Changing a nanobody against antibiotic biosynthesis monooxygenase

The target is antibiotic biosynthesis monooxygenase from Gammaproteobacteria: MAKVVLKGHIIIPKTNRQVILDELKKHIDLTRQESGCLIFQITQDNSDADKFWVYEEFVNKEAFDLHQARVHLSDWGRVSCGVQRYYEPLIVVD

The starting nanobody, numbered sequentially: EVQLVESGGGLVQPGGSLTLSCAASGFTGSTSIWAWYRQAPGKKRELVAAITKSGYQLYMDSVKGRFTISRDNAKNSVYLQMNSLRAEDTAVYYCARFDFGPYFEFSWGQGTLVTVSS

Every structure and outcome here is a computed prediction, and none has been measured.

Problem. The binder's CDR2 residue Thr52 hydrogen-bonds to target Glu62 and touches target Leu66. Should T52L bind less or more avidly than the starting sequence?

Solution. Far less avidly, by prediction. No reliable pose emerges, perhaps because leucine is bulkier and has no hydroxyl for Glu62.

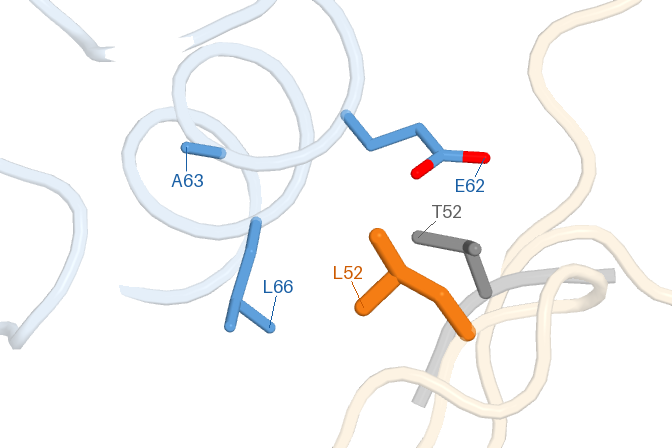
T52L, with the old side chain gray, the new one orange, and target Glu62, Ala63 and Leu66 blue. These views use one predicted model apiece and draw its polar contacts as dashes; the description keeps to bonds found in a majority of the models.

Problem. How does T52S, at that same contact, affect the thermodynamic favourability of binding?

Solution. Predicted favourability goes up, and this mutant becomes the parent sequence. Ser52 keeps the hydrogen bond to target Glu62, suggesting that a small polar group suffices without threonine's methyl.

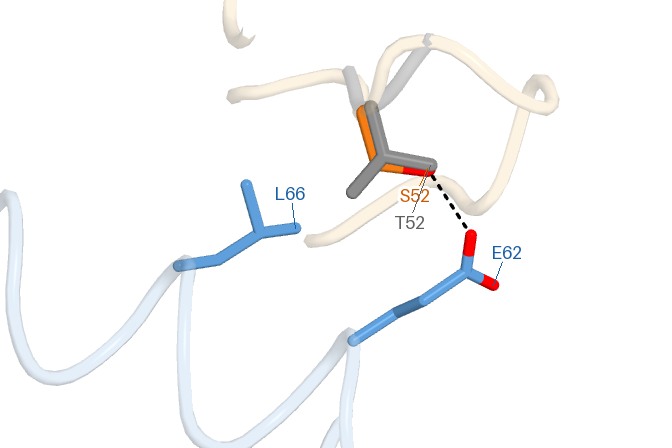
T52S beside target Glu62 and Leu66.

Problem. The binder's Glu105, in CDR3, has no steady target contact. Is binding better after E105S, or not?

Solution. Not better; predicted binding is about the same, so the parent sequence stays. Serine finds no partner either, while binder Lys44 comes near the like-charged target Arg78.

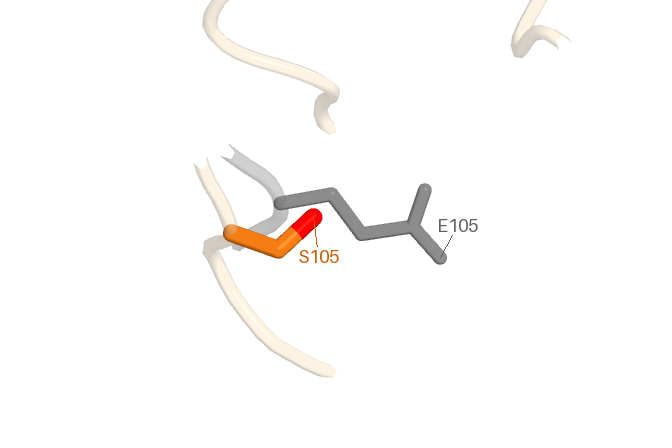
E105S, with no target residue close enough to draw.

Problem. Leu58 in CDR2 rests against target Glu34 and Leu66. Would you expect L58K to help this binder engage the target?

Solution. No, it should greatly hinder engagement. The mutant has no dependable pose. Lysine might seem a match for Glu34, but burying its charge beside Leu66 probably costs too much.

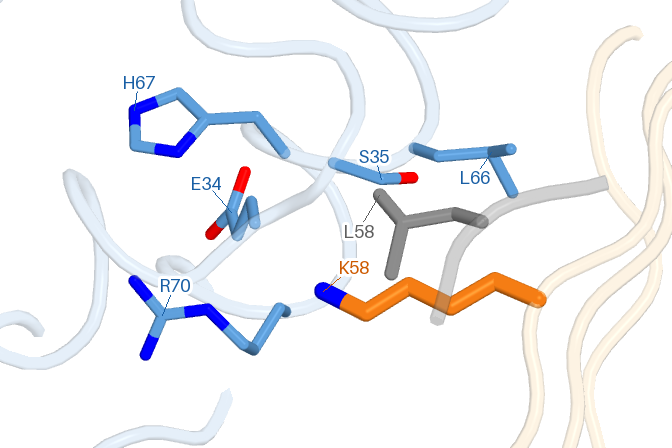
L58K among target Glu34, Leu66 and Arg70.

Problem. Binder Ser52 hydrogen-bonds to target Glu62, and Phe106 in CDR3 touches target Leu73. Is S52W+F106W something I'd regret ordering?

Solution. Probably; predicted binding gets far worse, with no convincing pose. Crowding at 52 would fit the leucine result, but either tryptophan could be responsible.

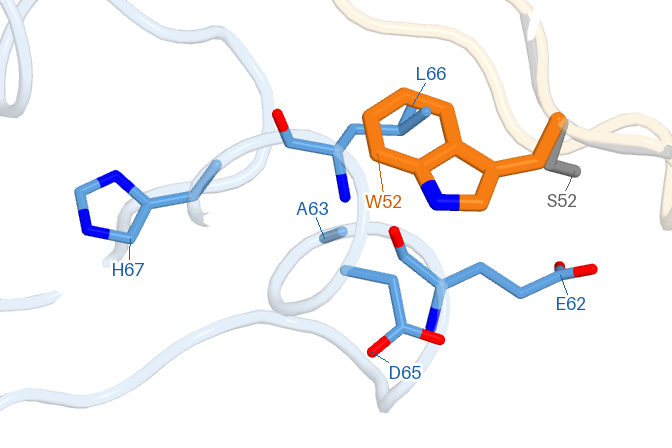
S52W laid onto the earlier pose, near target Glu62, Asp65 and Leu66.

Problem. Return to binder Leu58, against target Glu34 and Leu66. Can you tell me whether L58F binds less or more avidly than the parent sequence?

Solution. About equally avidly, as modelled, so leucine stays. The pose shifts: Phe58 meets target Leu66 and Arg70, while binder Ala50 and Tyr56 lose Leu66. A larger hydrophobic group seems acceptable where a charge is not.

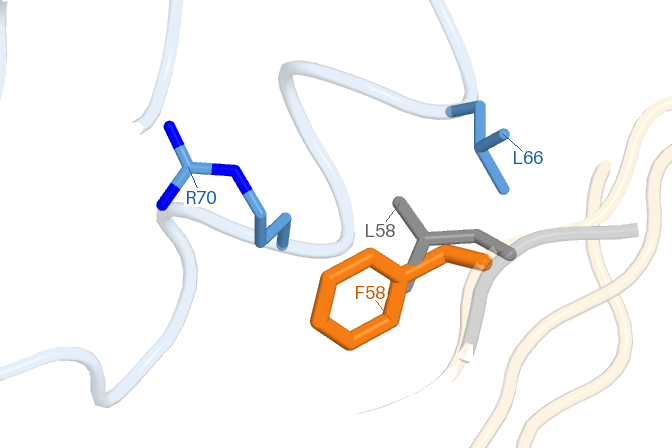
L58F near target Leu66 and Arg70, with the old binder laid onto the new pose.

Problem. In CDR3, Pro102 has no lasting target contact, and Phe106 leans on target Leu73. What does P102R+F106Y do to the favourability of binding?

Solution. It goes up in the prediction, and both changes join the parent sequence. Tyr106 still meets Leu73 and Arg102 has no steady partner, so the contacts neither explain the gain nor single out one change.

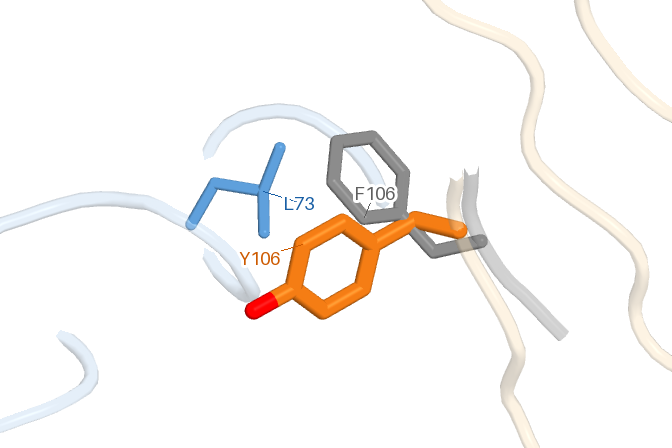
F106Y beside target Leu73.

Problem. Binder Glu105 still lacks a stable contact in this parent sequence. Is binding better after E105S now?

Solution. No, computed binding hardly moves, and the change is dropped. Ser105 also leaves the target alone.

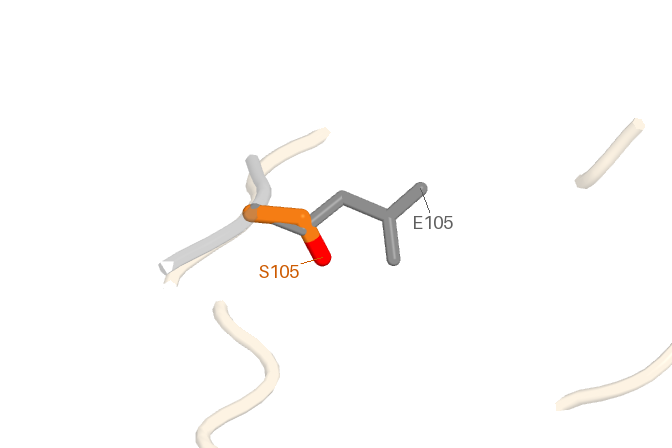
E105S, with no target residue within drawing range.

Problem. Binder Ser52 touches target Glu62, and Phe104 in CDR3 lies against target His72. Would you expect S52V+F104Q to help engagement?

Solution. No, it should hinder it severely. No trustworthy pose appears. Valine removes a hydroxyl and glutamine removes an aromatic ring, and either loss might be to blame.

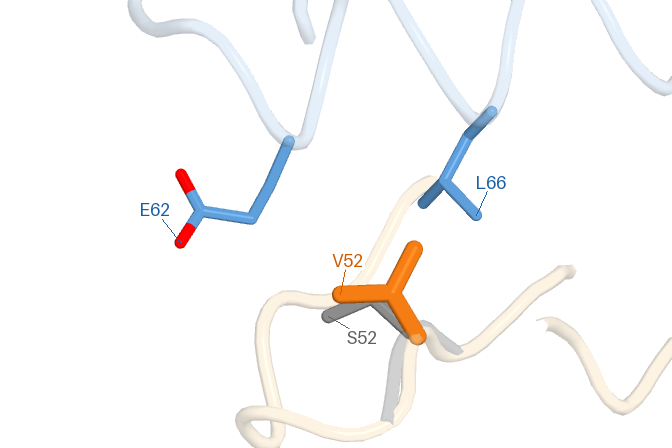
S52V laid onto the earlier pose, beside target Glu62 and Leu66.

Problem. Ala50 in CDR2 sits against target Leu66. Would I regret ordering A50V?

Solution. Probably; predicted binding falls sharply, and the pose becomes uncertain. Valine suits leucine chemically, so the likely trouble is room for two more carbons.

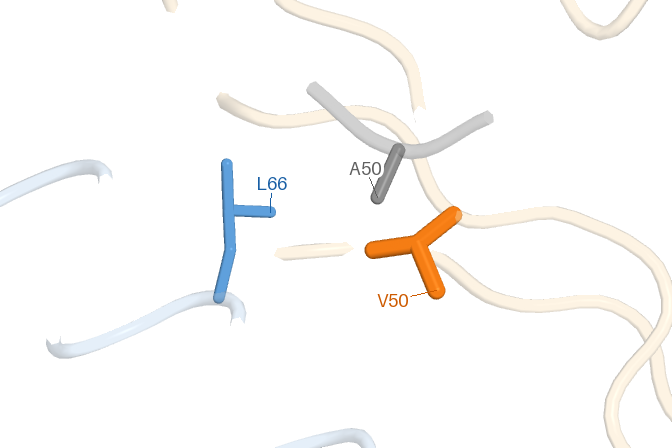
A50V beside target Leu66.

Problem. Tyr59 in CDR2 uses its backbone to hydrogen-bond with target Ser35. Does Y59V bind less or more avidly than the parent sequence?

Solution. Far less avidly, in the prediction. Those bonds vanish, and binder Ala50 and Tyr56 lose contacts, although binder Ile33 and Tyr37 gain some. Valine branches close to the backbone and may disturb its placement.

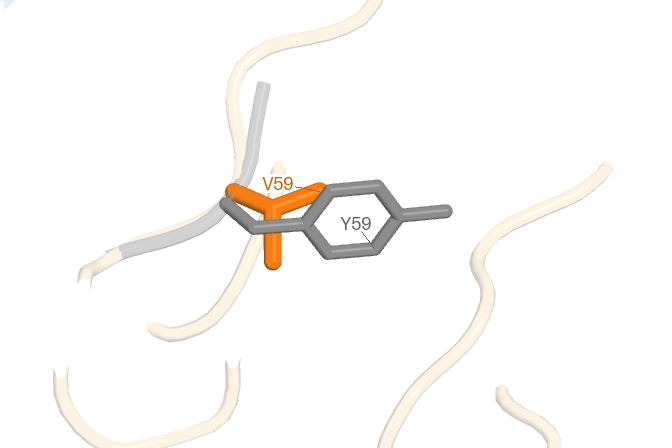
Y59V, with the old binder laid onto the new pose and no target residue nearby.

Problem. Gly29 in CDR1 makes no consistent target contact. How does G29F affect the favourability of binding?

Solution. Computed favourability rises, and Phe29 enters the parent sequence. It has no steady contact either. Replacing flexible glycine might settle the loop, but the contacts offer no explanation.

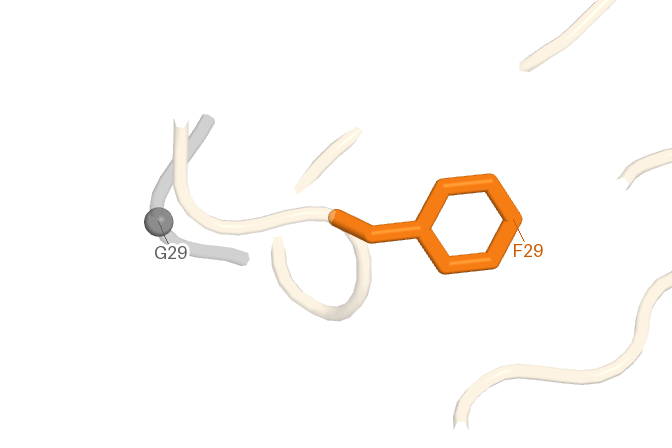
G29F, with the old binder laid onto the new pose and no target residue nearby.

Problem. With Phe29 in place, binder Glu105 remains without a target partner. Is binding better after E105S, or not?

Solution. Not better; the prediction is essentially unchanged, and glutamate stays. Serine again makes no stable contact, so this charge seems to matter little.

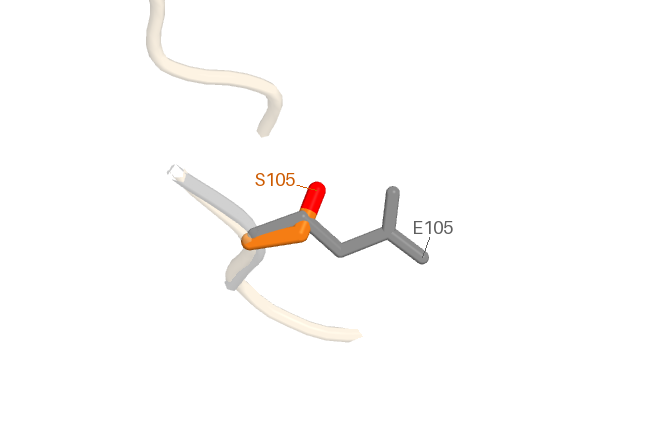
E105S, with no target residue near enough to show.

Problem. Binder Ser52 now touches target Glu62 and Leu66, while binder Tyr59 bonds to target Ser35. Would you expect S52K+Y59L to help?

Solution. No, engagement should suffer greatly. There is no reliable pose. Lysine may be too long for this spot despite the nearby acid, though this mutant alone cannot separate the two changes.

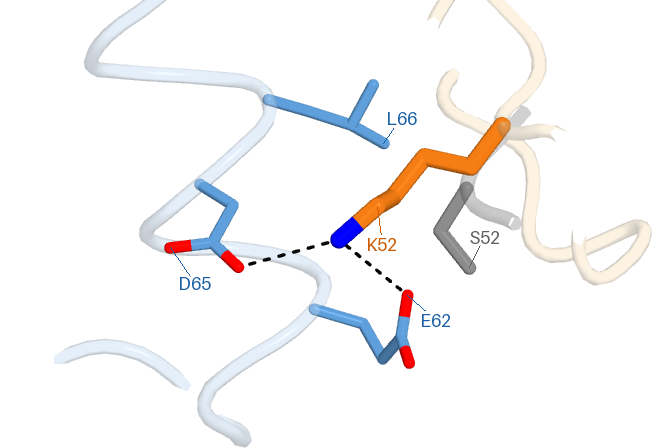
S52K near target Glu62, Asp65 and Leu66.

Problem. Phe100 in CDR3 covers target Gln68, Ala69 and His72. Is F100L an order I'd regret?

Solution. Not really; predicted binding is much the same, though the parent sequence keeps phenylalanine. Leu100 touches target Asp65 and Ala69, apparently a fair exchange along the helix.

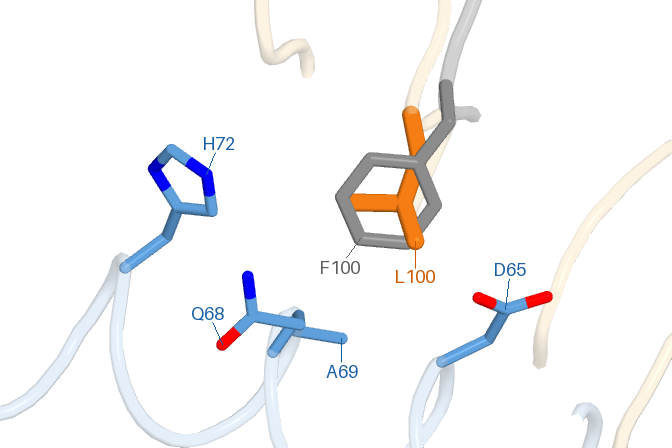
F100L with target Asp65, Gln68, Ala69 and His72.

Problem. Tyr56 in CDR2 contacts target Val59, Asn60, Glu62, Ala63 and Leu66, and binder Tyr59 bonds to target Ser35. Does Y56F+Y59L bind less or more avidly?

Solution. About equally, as computed, and neither change is kept. Phe56 holds the same patch and adds target Met1, Leu59 preserves the backbone bonds, and binder Ser52 regains its hydrogen bond to Glu62. Both tyrosine hydroxyls seem dispensable, and lysine becomes the likelier culprit in S52K+Y59L.

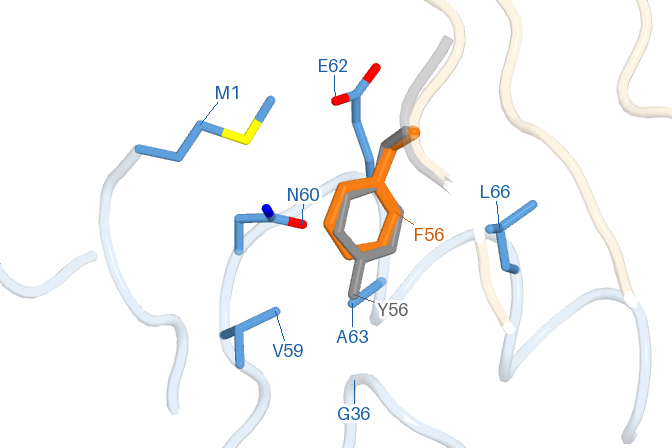
Y56F among target Met1, Val59, Asn60, Glu62, Ala63 and Leu66.

Problem. With binder Tyr56 on that same patch, how does Y56S affect the favourability of binding?

Solution. Predicted favourability drops steeply. Ser56 only grazes target Glu62 and Leu66, the pose shifts, and binder Tyr59 loses its bonds to target Ser35. Since phenylalanine is tolerated, the ring probably anchors CDR2.

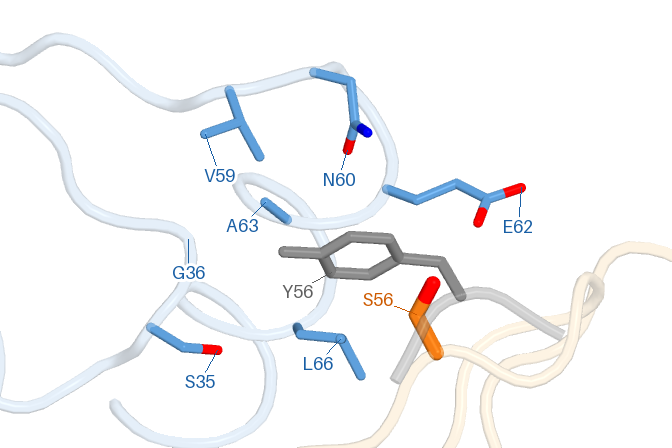
Y56S among target Ser35, Val59, Glu62 and Leu66.

Problem. Consider binder Ala50 again, against target Leu66. Is binding better after A50N?

Solution. No, it is predicted to be far worse. Asn50 touches Leu66 and even hydrogen-bonds to its backbone, so the contacts alone do not explain the loss. Crowding would fit both this mutant and A50V, and burying an amide may add a cost.

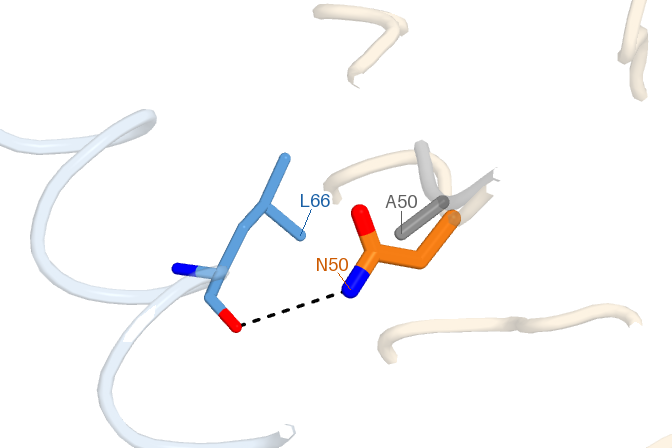
A50N beside target Leu66.

Problem. Asp99 in CDR3 has no regular target partner. Would you expect D99V to help engagement?

Solution. No, modelled engagement seems unaffected, and aspartate stays. Val99 makes no steady contact either, which probably explains the indifference.

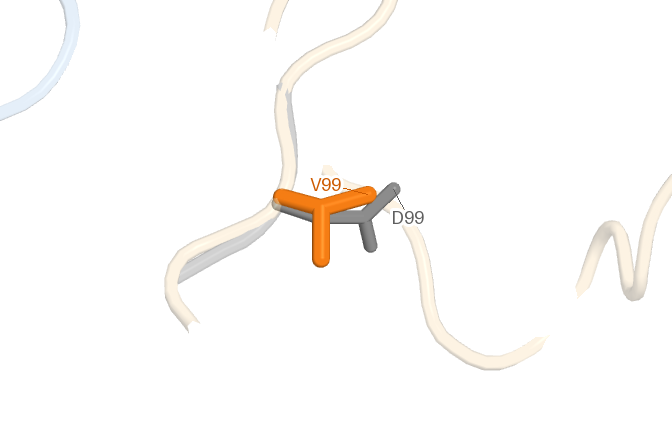
D99V, with no target residue close enough to draw.

The best design carries G29F+T52S+P102R+F106Y and is predicted to bind far better than the start, in a confidently modelled pose: EVQLVESGGGLVQPGGSLTLSCAASGFTFSTSIWAWYRQAPGKKRELVAAISKSGYQLYMDSVKGRFTISRDNAKNSVYLQMNSLRAEDTAVYYCARFDFGRYFEYSWGQGTLVTVSS

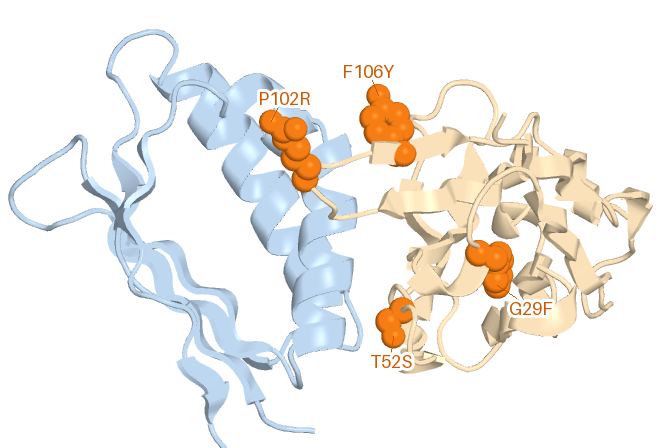
The final complex, with the target pale blue, the binder pale orange and the side chains that differ from the start as orange spheres.

So what does this target want? The predictions favour a close fit between CDR2 and the helix bearing target Glu62 and Leu66. On the binder, that means tiny alanine at 50, small polar serine at 52, an aromatic ring at 56 and a hydrophobic side chain at 58. Position 59 should keep its backbone bonded to target Ser35, as tyrosine and leucine do.

Further along, binder Phe98, Phe100, Phe104, Tyr106 and Trp108 cover target Ala69, His72 and Leu73, with leucine also acceptable at 100. The predictions also favour Phe29 and the pairing of Arg102 with Tyr106, for reasons the contacts leave open. They argue against extra bulk at 50 or 52, serine at 56, lysine at 58 and valine at 59, and show no benefit from the changes tried at 99 and 105.